# Side-chain replacements in a minibinder for YqfC

The target is sporulation protein YqfC from Bacillota.

Target sequence: MDLRRGVSEALDLPKEIMLDLPLISLMGREEITIENHKGILTYGEESIRIGTKAGTLCIRGEDLGLKQLTTDVLVITGKVVALEFLT

Starting minibinder: SVTLEEAKEAGRKVLRDHGDDEDTRNLVLNILEYLDSGLLDEEQIAMTYHILKDVYPRAGRKARRAAAEANN

All structures and effects described here are computed rather than measured, with each outcome resting on how a structure prediction model rates the interface.

1. What does Y34R do in the binder's second helix? It is predicted to be strongly deleterious, so the starting design remains the current lead. Y34 lies against target H37, L69, T70 and T71, and with arginine in its place the model cannot settle on a binding position. A flexible, charged chain is probably a poor substitute for a flat ring that spans this patch.

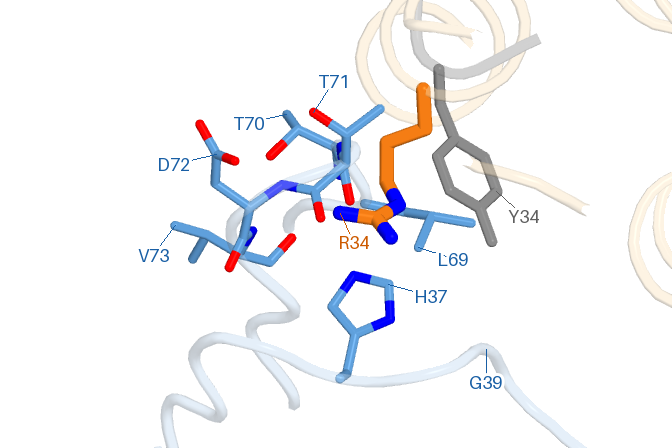
Y34R overlaid on the earlier design's pose, with the old side chain in gray, the new one in orange and target residues, including H37, L69, T70 and T71, in blue. These views use one predicted model apiece and draw its polar contacts as dashes; the discussion ignores those that don't recur across predictions.

2. How does N30R fare, one turn earlier on the same helix? This mutant scores far below the current lead. The compact asparagine rests against target T70, whereas the arginine version has no reliable placement. There may be too little room for a long side chain here.

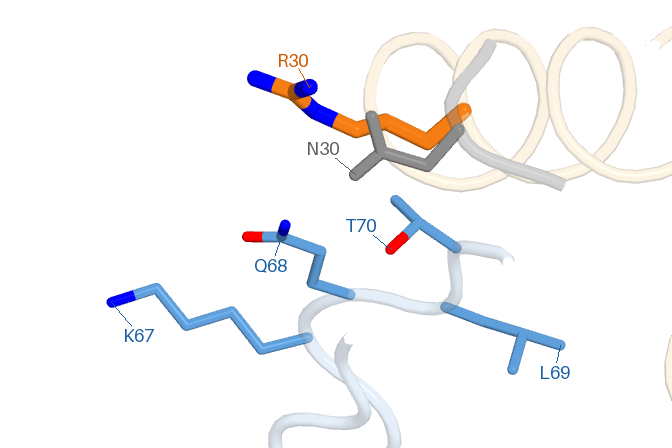
N30R beside target K67, Q68, L69 and T70.

3. What happens with M47F, in the binder's third helix? The modelled interface deteriorates sharply. M47 makes a hydrophobic contact with target I40, and with phenylalanine the arrangement of the two proteins becomes uncertain. Both side chains are nonpolar, which suggests that shape matters: methionine can bend into spaces that a rigid ring cannot.

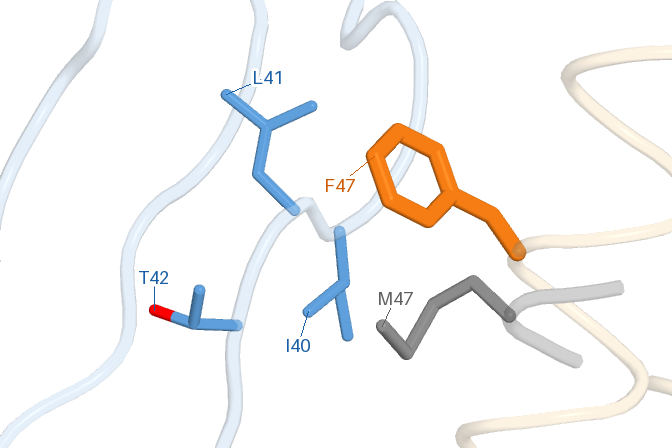
M47F next to target I40, L41 and T42.

4. And what about M47K+K62A, both in helix 3? The pair is predicted to impair binding severely, and the model finds no convincing complex. In the current lead, M47 touches target I40, while K62 has no consistent partner on the target. A charge placed against I40 is therefore the likelier cause, though neither replacement is tested alone.

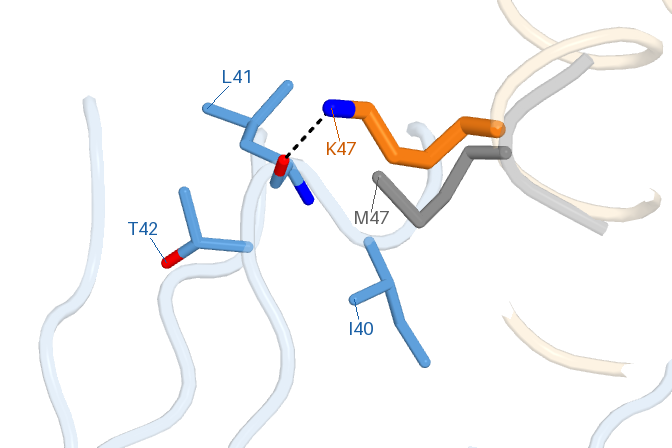
M47K with target I40, L41 and T42.

5. What is the effect of Y34I? The mutant is expected to be a much weaker binder. Tyrosine's contacts with target H37 and L69 through T71 give way to an unresolved interface. Isoleucine is hydrophobic, but it is shorter and branches close to the backbone, so it may be unable to cover the same surface.

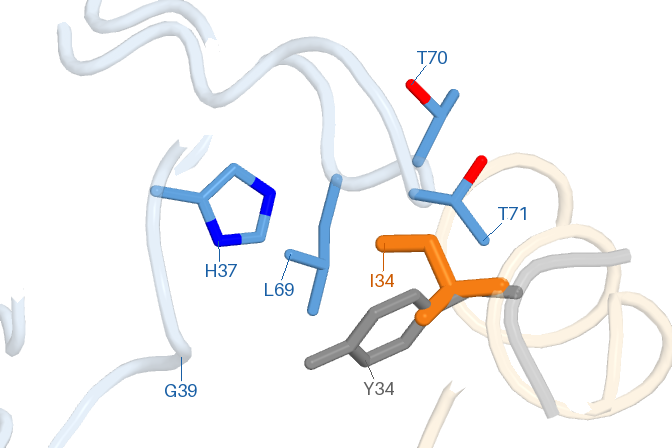
Y34I superimposed on the earlier design's pose, near target H37, L69, T70 and T71.

6. How does Y34S compare, with a hydroxyl on a much smaller side chain? It also scores far below the current lead and cannot be docked with confidence. Serine's hydroxyl sits close to the helix, presumably leaving empty the space that the ring fills between target H37 and L69.

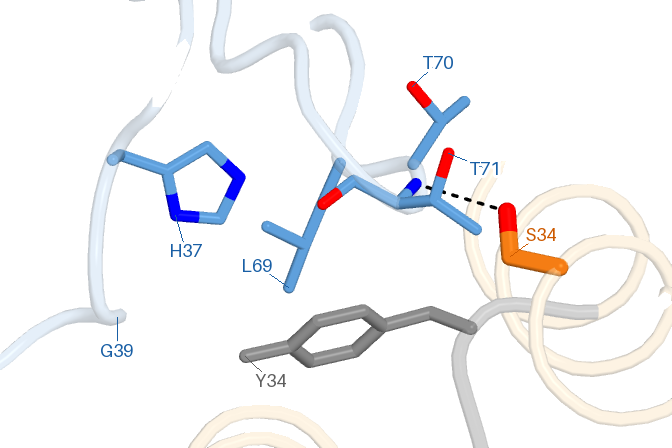
Y34S facing target H37, G39, L69, T70 and T71.

7. Where does Y34L leave the design? The replacement is predicted to be highly deleterious. No dependable contacts take the place of those between Y34 and the target patch around L69. Leucine is nonpolar and well suited to helices, so those two qualities appear insufficient here.

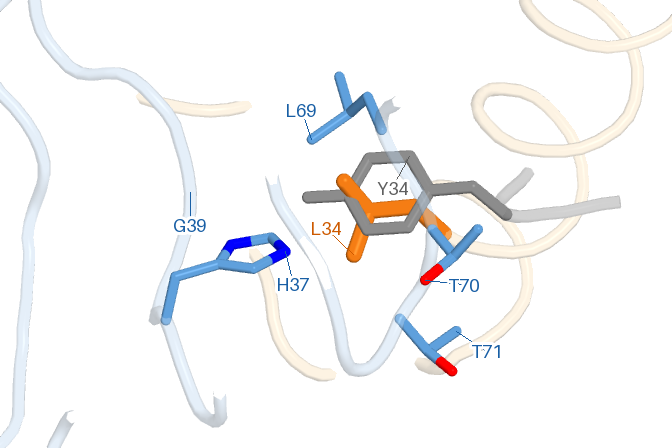
Y34L among target H37, G39, L69, T70 and T71.

8. What comes of I51V, which trims one carbon from a helix 3 side chain? The modelled interface improves, and this mutant becomes the current lead. I51 touches target I40 and Y43, while V51 keeps Y43 and trades I40 for L66. Binder D54 also comes to rest against Y43. The smaller side chain may let the helix settle more comfortably on the target's strands while keeping the contact hydrophobic.

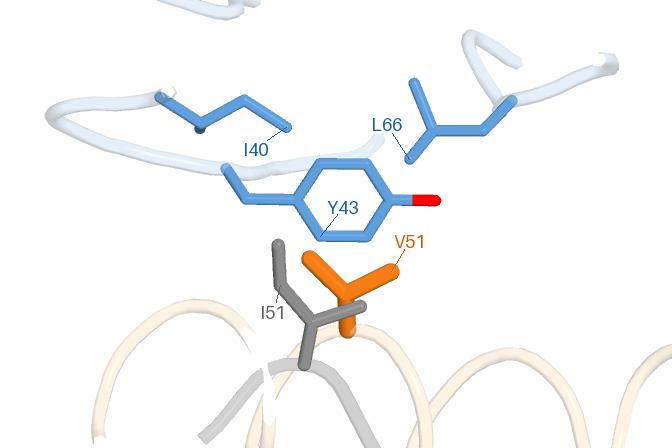
I51V with target I40, Y43 and L66.

9. With V51 carried forward, what does L27F do in helix 2? It is predicted to impair binding greatly. L27 lies along a target strand at L66, K67 and Q68, but the phenylalanine mutant has no well-defined position on the target. A plausible reading is that leucine already fills the space and the wider ring crowds the strand.

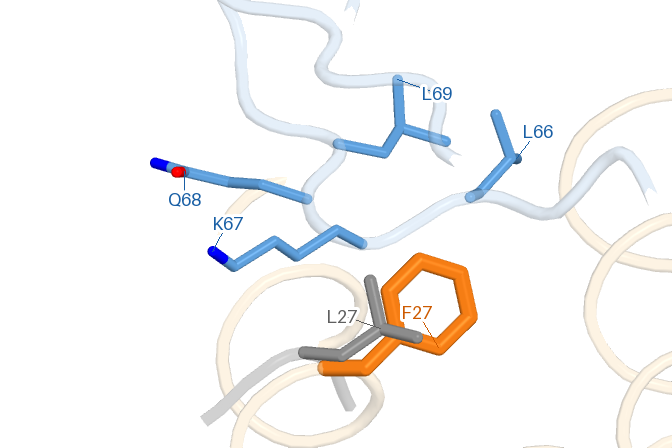
L27F alongside target L66, K67, Q68 and L69.

10. How does the design respond to Y34W, a swap of one aromatic residue for another? It scores far below the current lead. Tyrosine's packing against target H37 and L69 through T71 has no trustworthy counterpart in the mutant. Together with the earlier replacements, this suggests that the site depends on tyrosine's particular size and shape, and perhaps its hydroxyl.

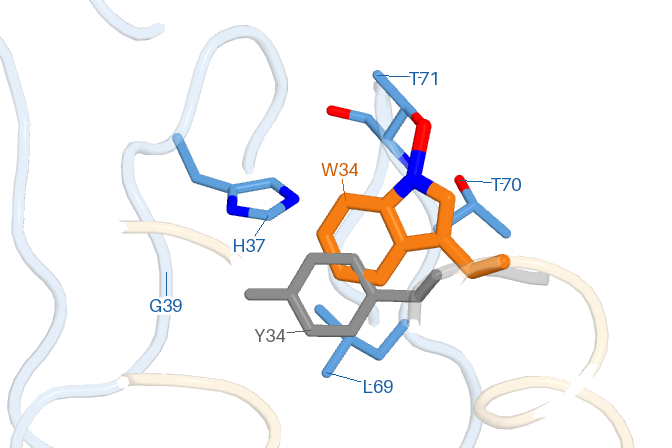
Y34W near target H37, G39, L69, T70 and T71.

11. What follows from changing helices 2 and 3 together with N30Y+V51D? The result is expected to be a far weaker binder. In the current lead, N30 meets target T70 and V51 meets Y43 and L66, while the mutant's placement is uncertain. Extra bulk at position 30 or a carboxylate in the hydrophobic contact at 51 could each be responsible, and their effects cannot be separated.

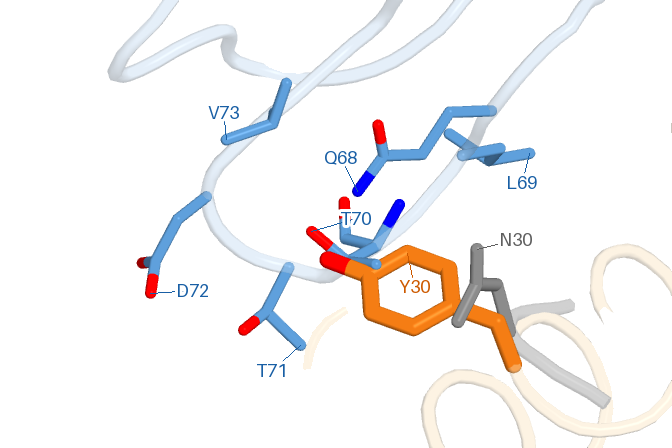
N30Y laid onto the earlier design's pose, with target Q68 through V73.

12. What does Q44R do near the start of helix 3? It is predicted to be beneficial and joins V51 in the current lead. Glutamine and arginine both form a hydrogen bond to the backbone of target K38, so the contacts do not explain the gain. Arginine's longer reach and additional donor groups might allow better bond geometry.

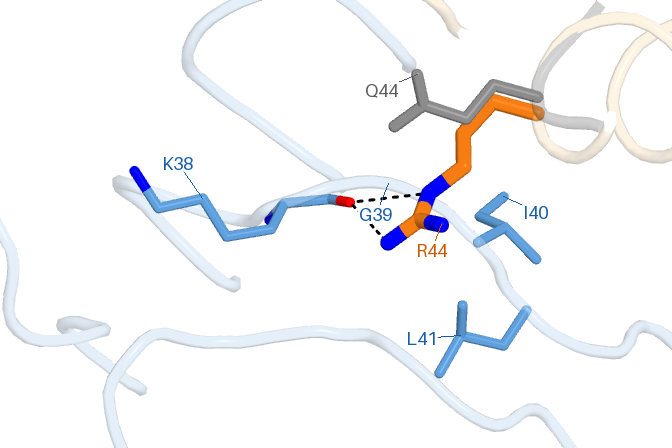
Q44R beside target K38, G39, I40 and L41.

13. How does D54F fare, farther along that helix? The modelled interface deteriorates markedly. In the current lead, D54 both touches target Y43 and forms a hydrogen bond with it. Two aromatic rings can stack, but F54 makes no lasting contact with the target, perhaps because it is too large for the space beside Y43.

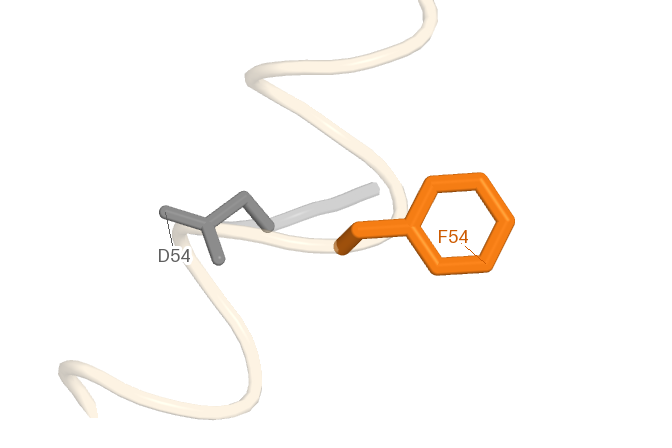
D54F with the old binder laid onto the new pose and no target residue near enough to be drawn.

14. What happens when R44S shortens the side chain at position 44? The mutant scores below the current lead. R44's hydrogen bond to the backbone of target K38 disappears, and serine finds no stable partner on the target. It can donate a hydrogen bond, but probably cannot cross the gap that glutamine and arginine span.

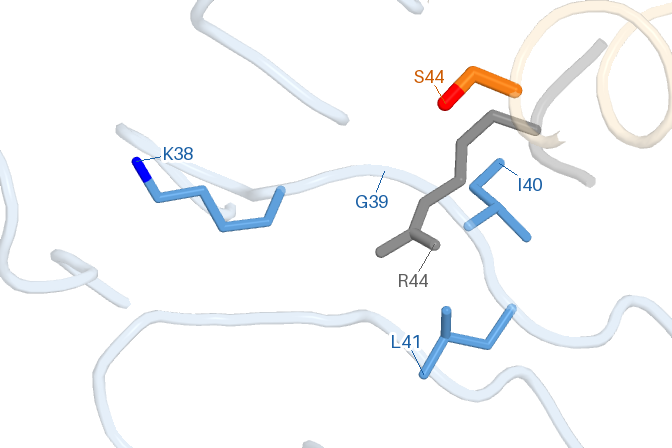
R44S with target K38, G39, I40 and L41.

15. And what about R44Y, which puts a ring there? It is predicted to be strongly deleterious. Y44 spreads over target K38, G39, I40, L41 and G51, and binder E43 now touches L41. However, the hydrogen bond to the K38 backbone is gone, and binder V51 loses target L66. Broader packing apparently does not make up for that bond, and the ring may also nudge the helix out of position.

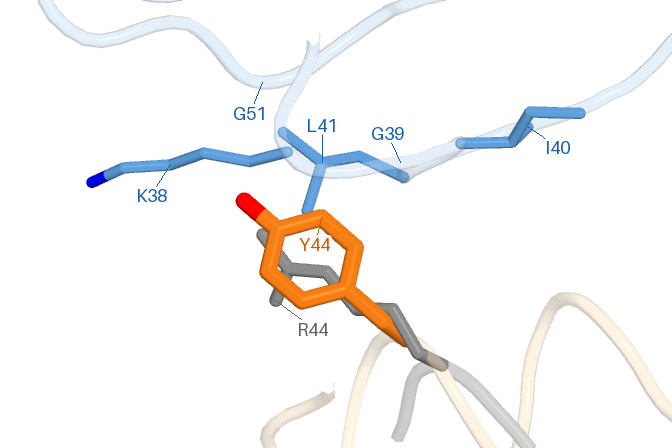
R44Y near target K38, G39, I40, L41 and G51.

16. What is the effect of L39I+D54A, in the binder's connecting loop and helix 3? The pair is predicted to improve binding, and both replacements enter the current lead. I39 touches target T71 just as leucine does, and A54 stays against Y43 without the hydrogen bond. Elsewhere, binder L27 picks up a contact with target K67, binder R44 meets target G39, and binder R58 forms a hydrogen bond to the backbone of target D63. Binder V51 gives up target L66. These changes suggest a small repositioning of the binder, but neither replacement can be credited alone.

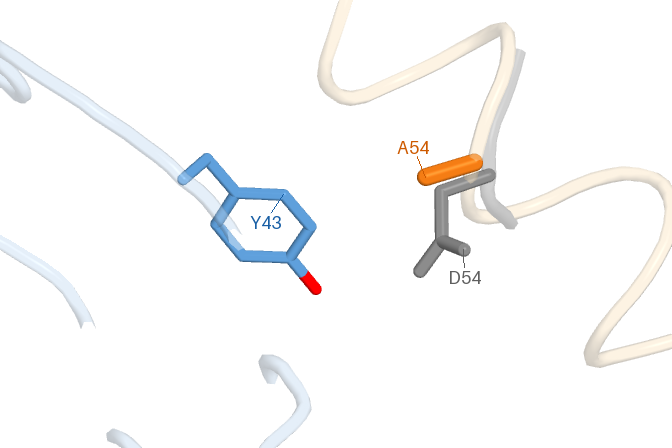
D54A next to target Y43.

17. How does S37M play out at the end of helix 2? This mutant is expected to be a much weaker binder than the current lead. S37 only grazes target T71, while methionine makes fuller contact with it. That added packing does not account for the loss, whose cause remains unclear.

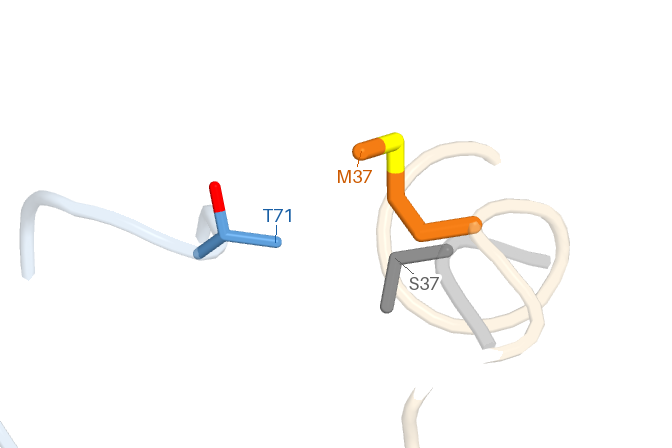
S37M beside target T71.

18. What does the combination Y34V+R44E do? It scores far below the current lead, and the model cannot place it reliably. Valine removes the ring that covers target H37 and L69 through T71. Glutamate replaces an arginine that touches target G39 and bonds to the K38 backbone, and its carboxylate cannot donate a hydrogen bond. Both replacements plausibly contribute, in unknown proportions.

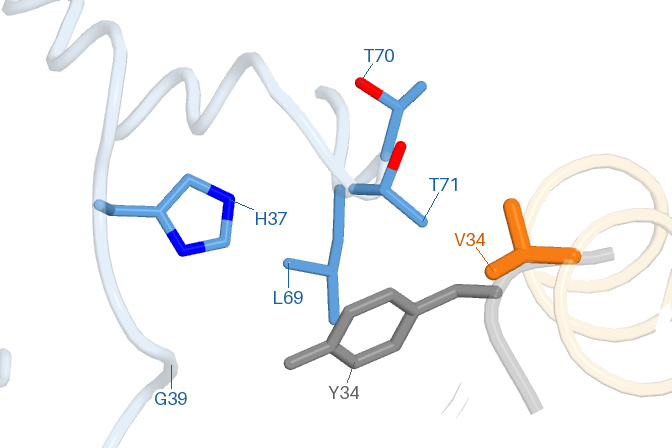
Y34V with target H37, G39, L69, T70 and T71.

The best design overall carries L39I+Q44R+I51V+D54A. It scores far above the starting design, and its interface is predicted with confidence.

Final sequence: SVTLEEAKEAGRKVLRDHGDDEDTRNLVLNILEYLDSGILDEERIAMTYHVLKAVYPRAGRKARRAAAEANN

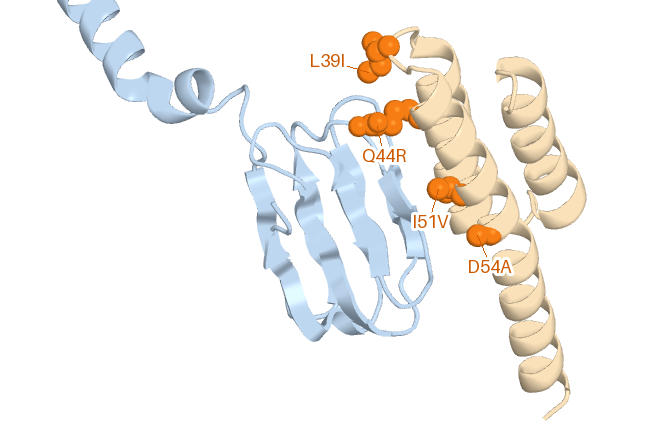
The whole final complex, with the target in pale blue, the binder in pale orange and the side chains that differ from the start as orange spheres.

Against YqfC, the predictions favor closely fitted packing from binder helix 2. L27 lies along target L66 through Q68, N30 meets T70, I31 meets L69, and Y34 spans H37 and L69 through T71. Tyrosine is preferred at 34 over every alternative tried, whether smaller, larger or charged. In the binder's following loop, an aliphatic residue at 39 covers target T71.

On helix 3, they favor a long hydrogen bond donor at 44 to reach the target K38 backbone, with arginine the best of those tried. Flexible, nonpolar M47 suits target I40 through T42, and small side chains, V51 and A54, suit target Y43, although alanine is tested only alongside I39. In the final model, binder R58 forms salt bridges with target E45 and D63 and hydrogen bonds to the D63 and L64 backbone, while binder R61 also pairs with E45. Positive charge thus looks appropriate at 58 and 61, though neither is varied.

The predictions argue against replacing binder Y34, introducing aromatic rings at 27, 44, 47 or 54, placing long side chains at 30 or 37, and shortening 44 to serine. Charges at 47 and 51 also look unfavorable, on the evidence of double mutants only. Overall, they favor keeping the hydrophobic contacts compact and using long polar side chains to reach the target's backbone and acidic groups on either side.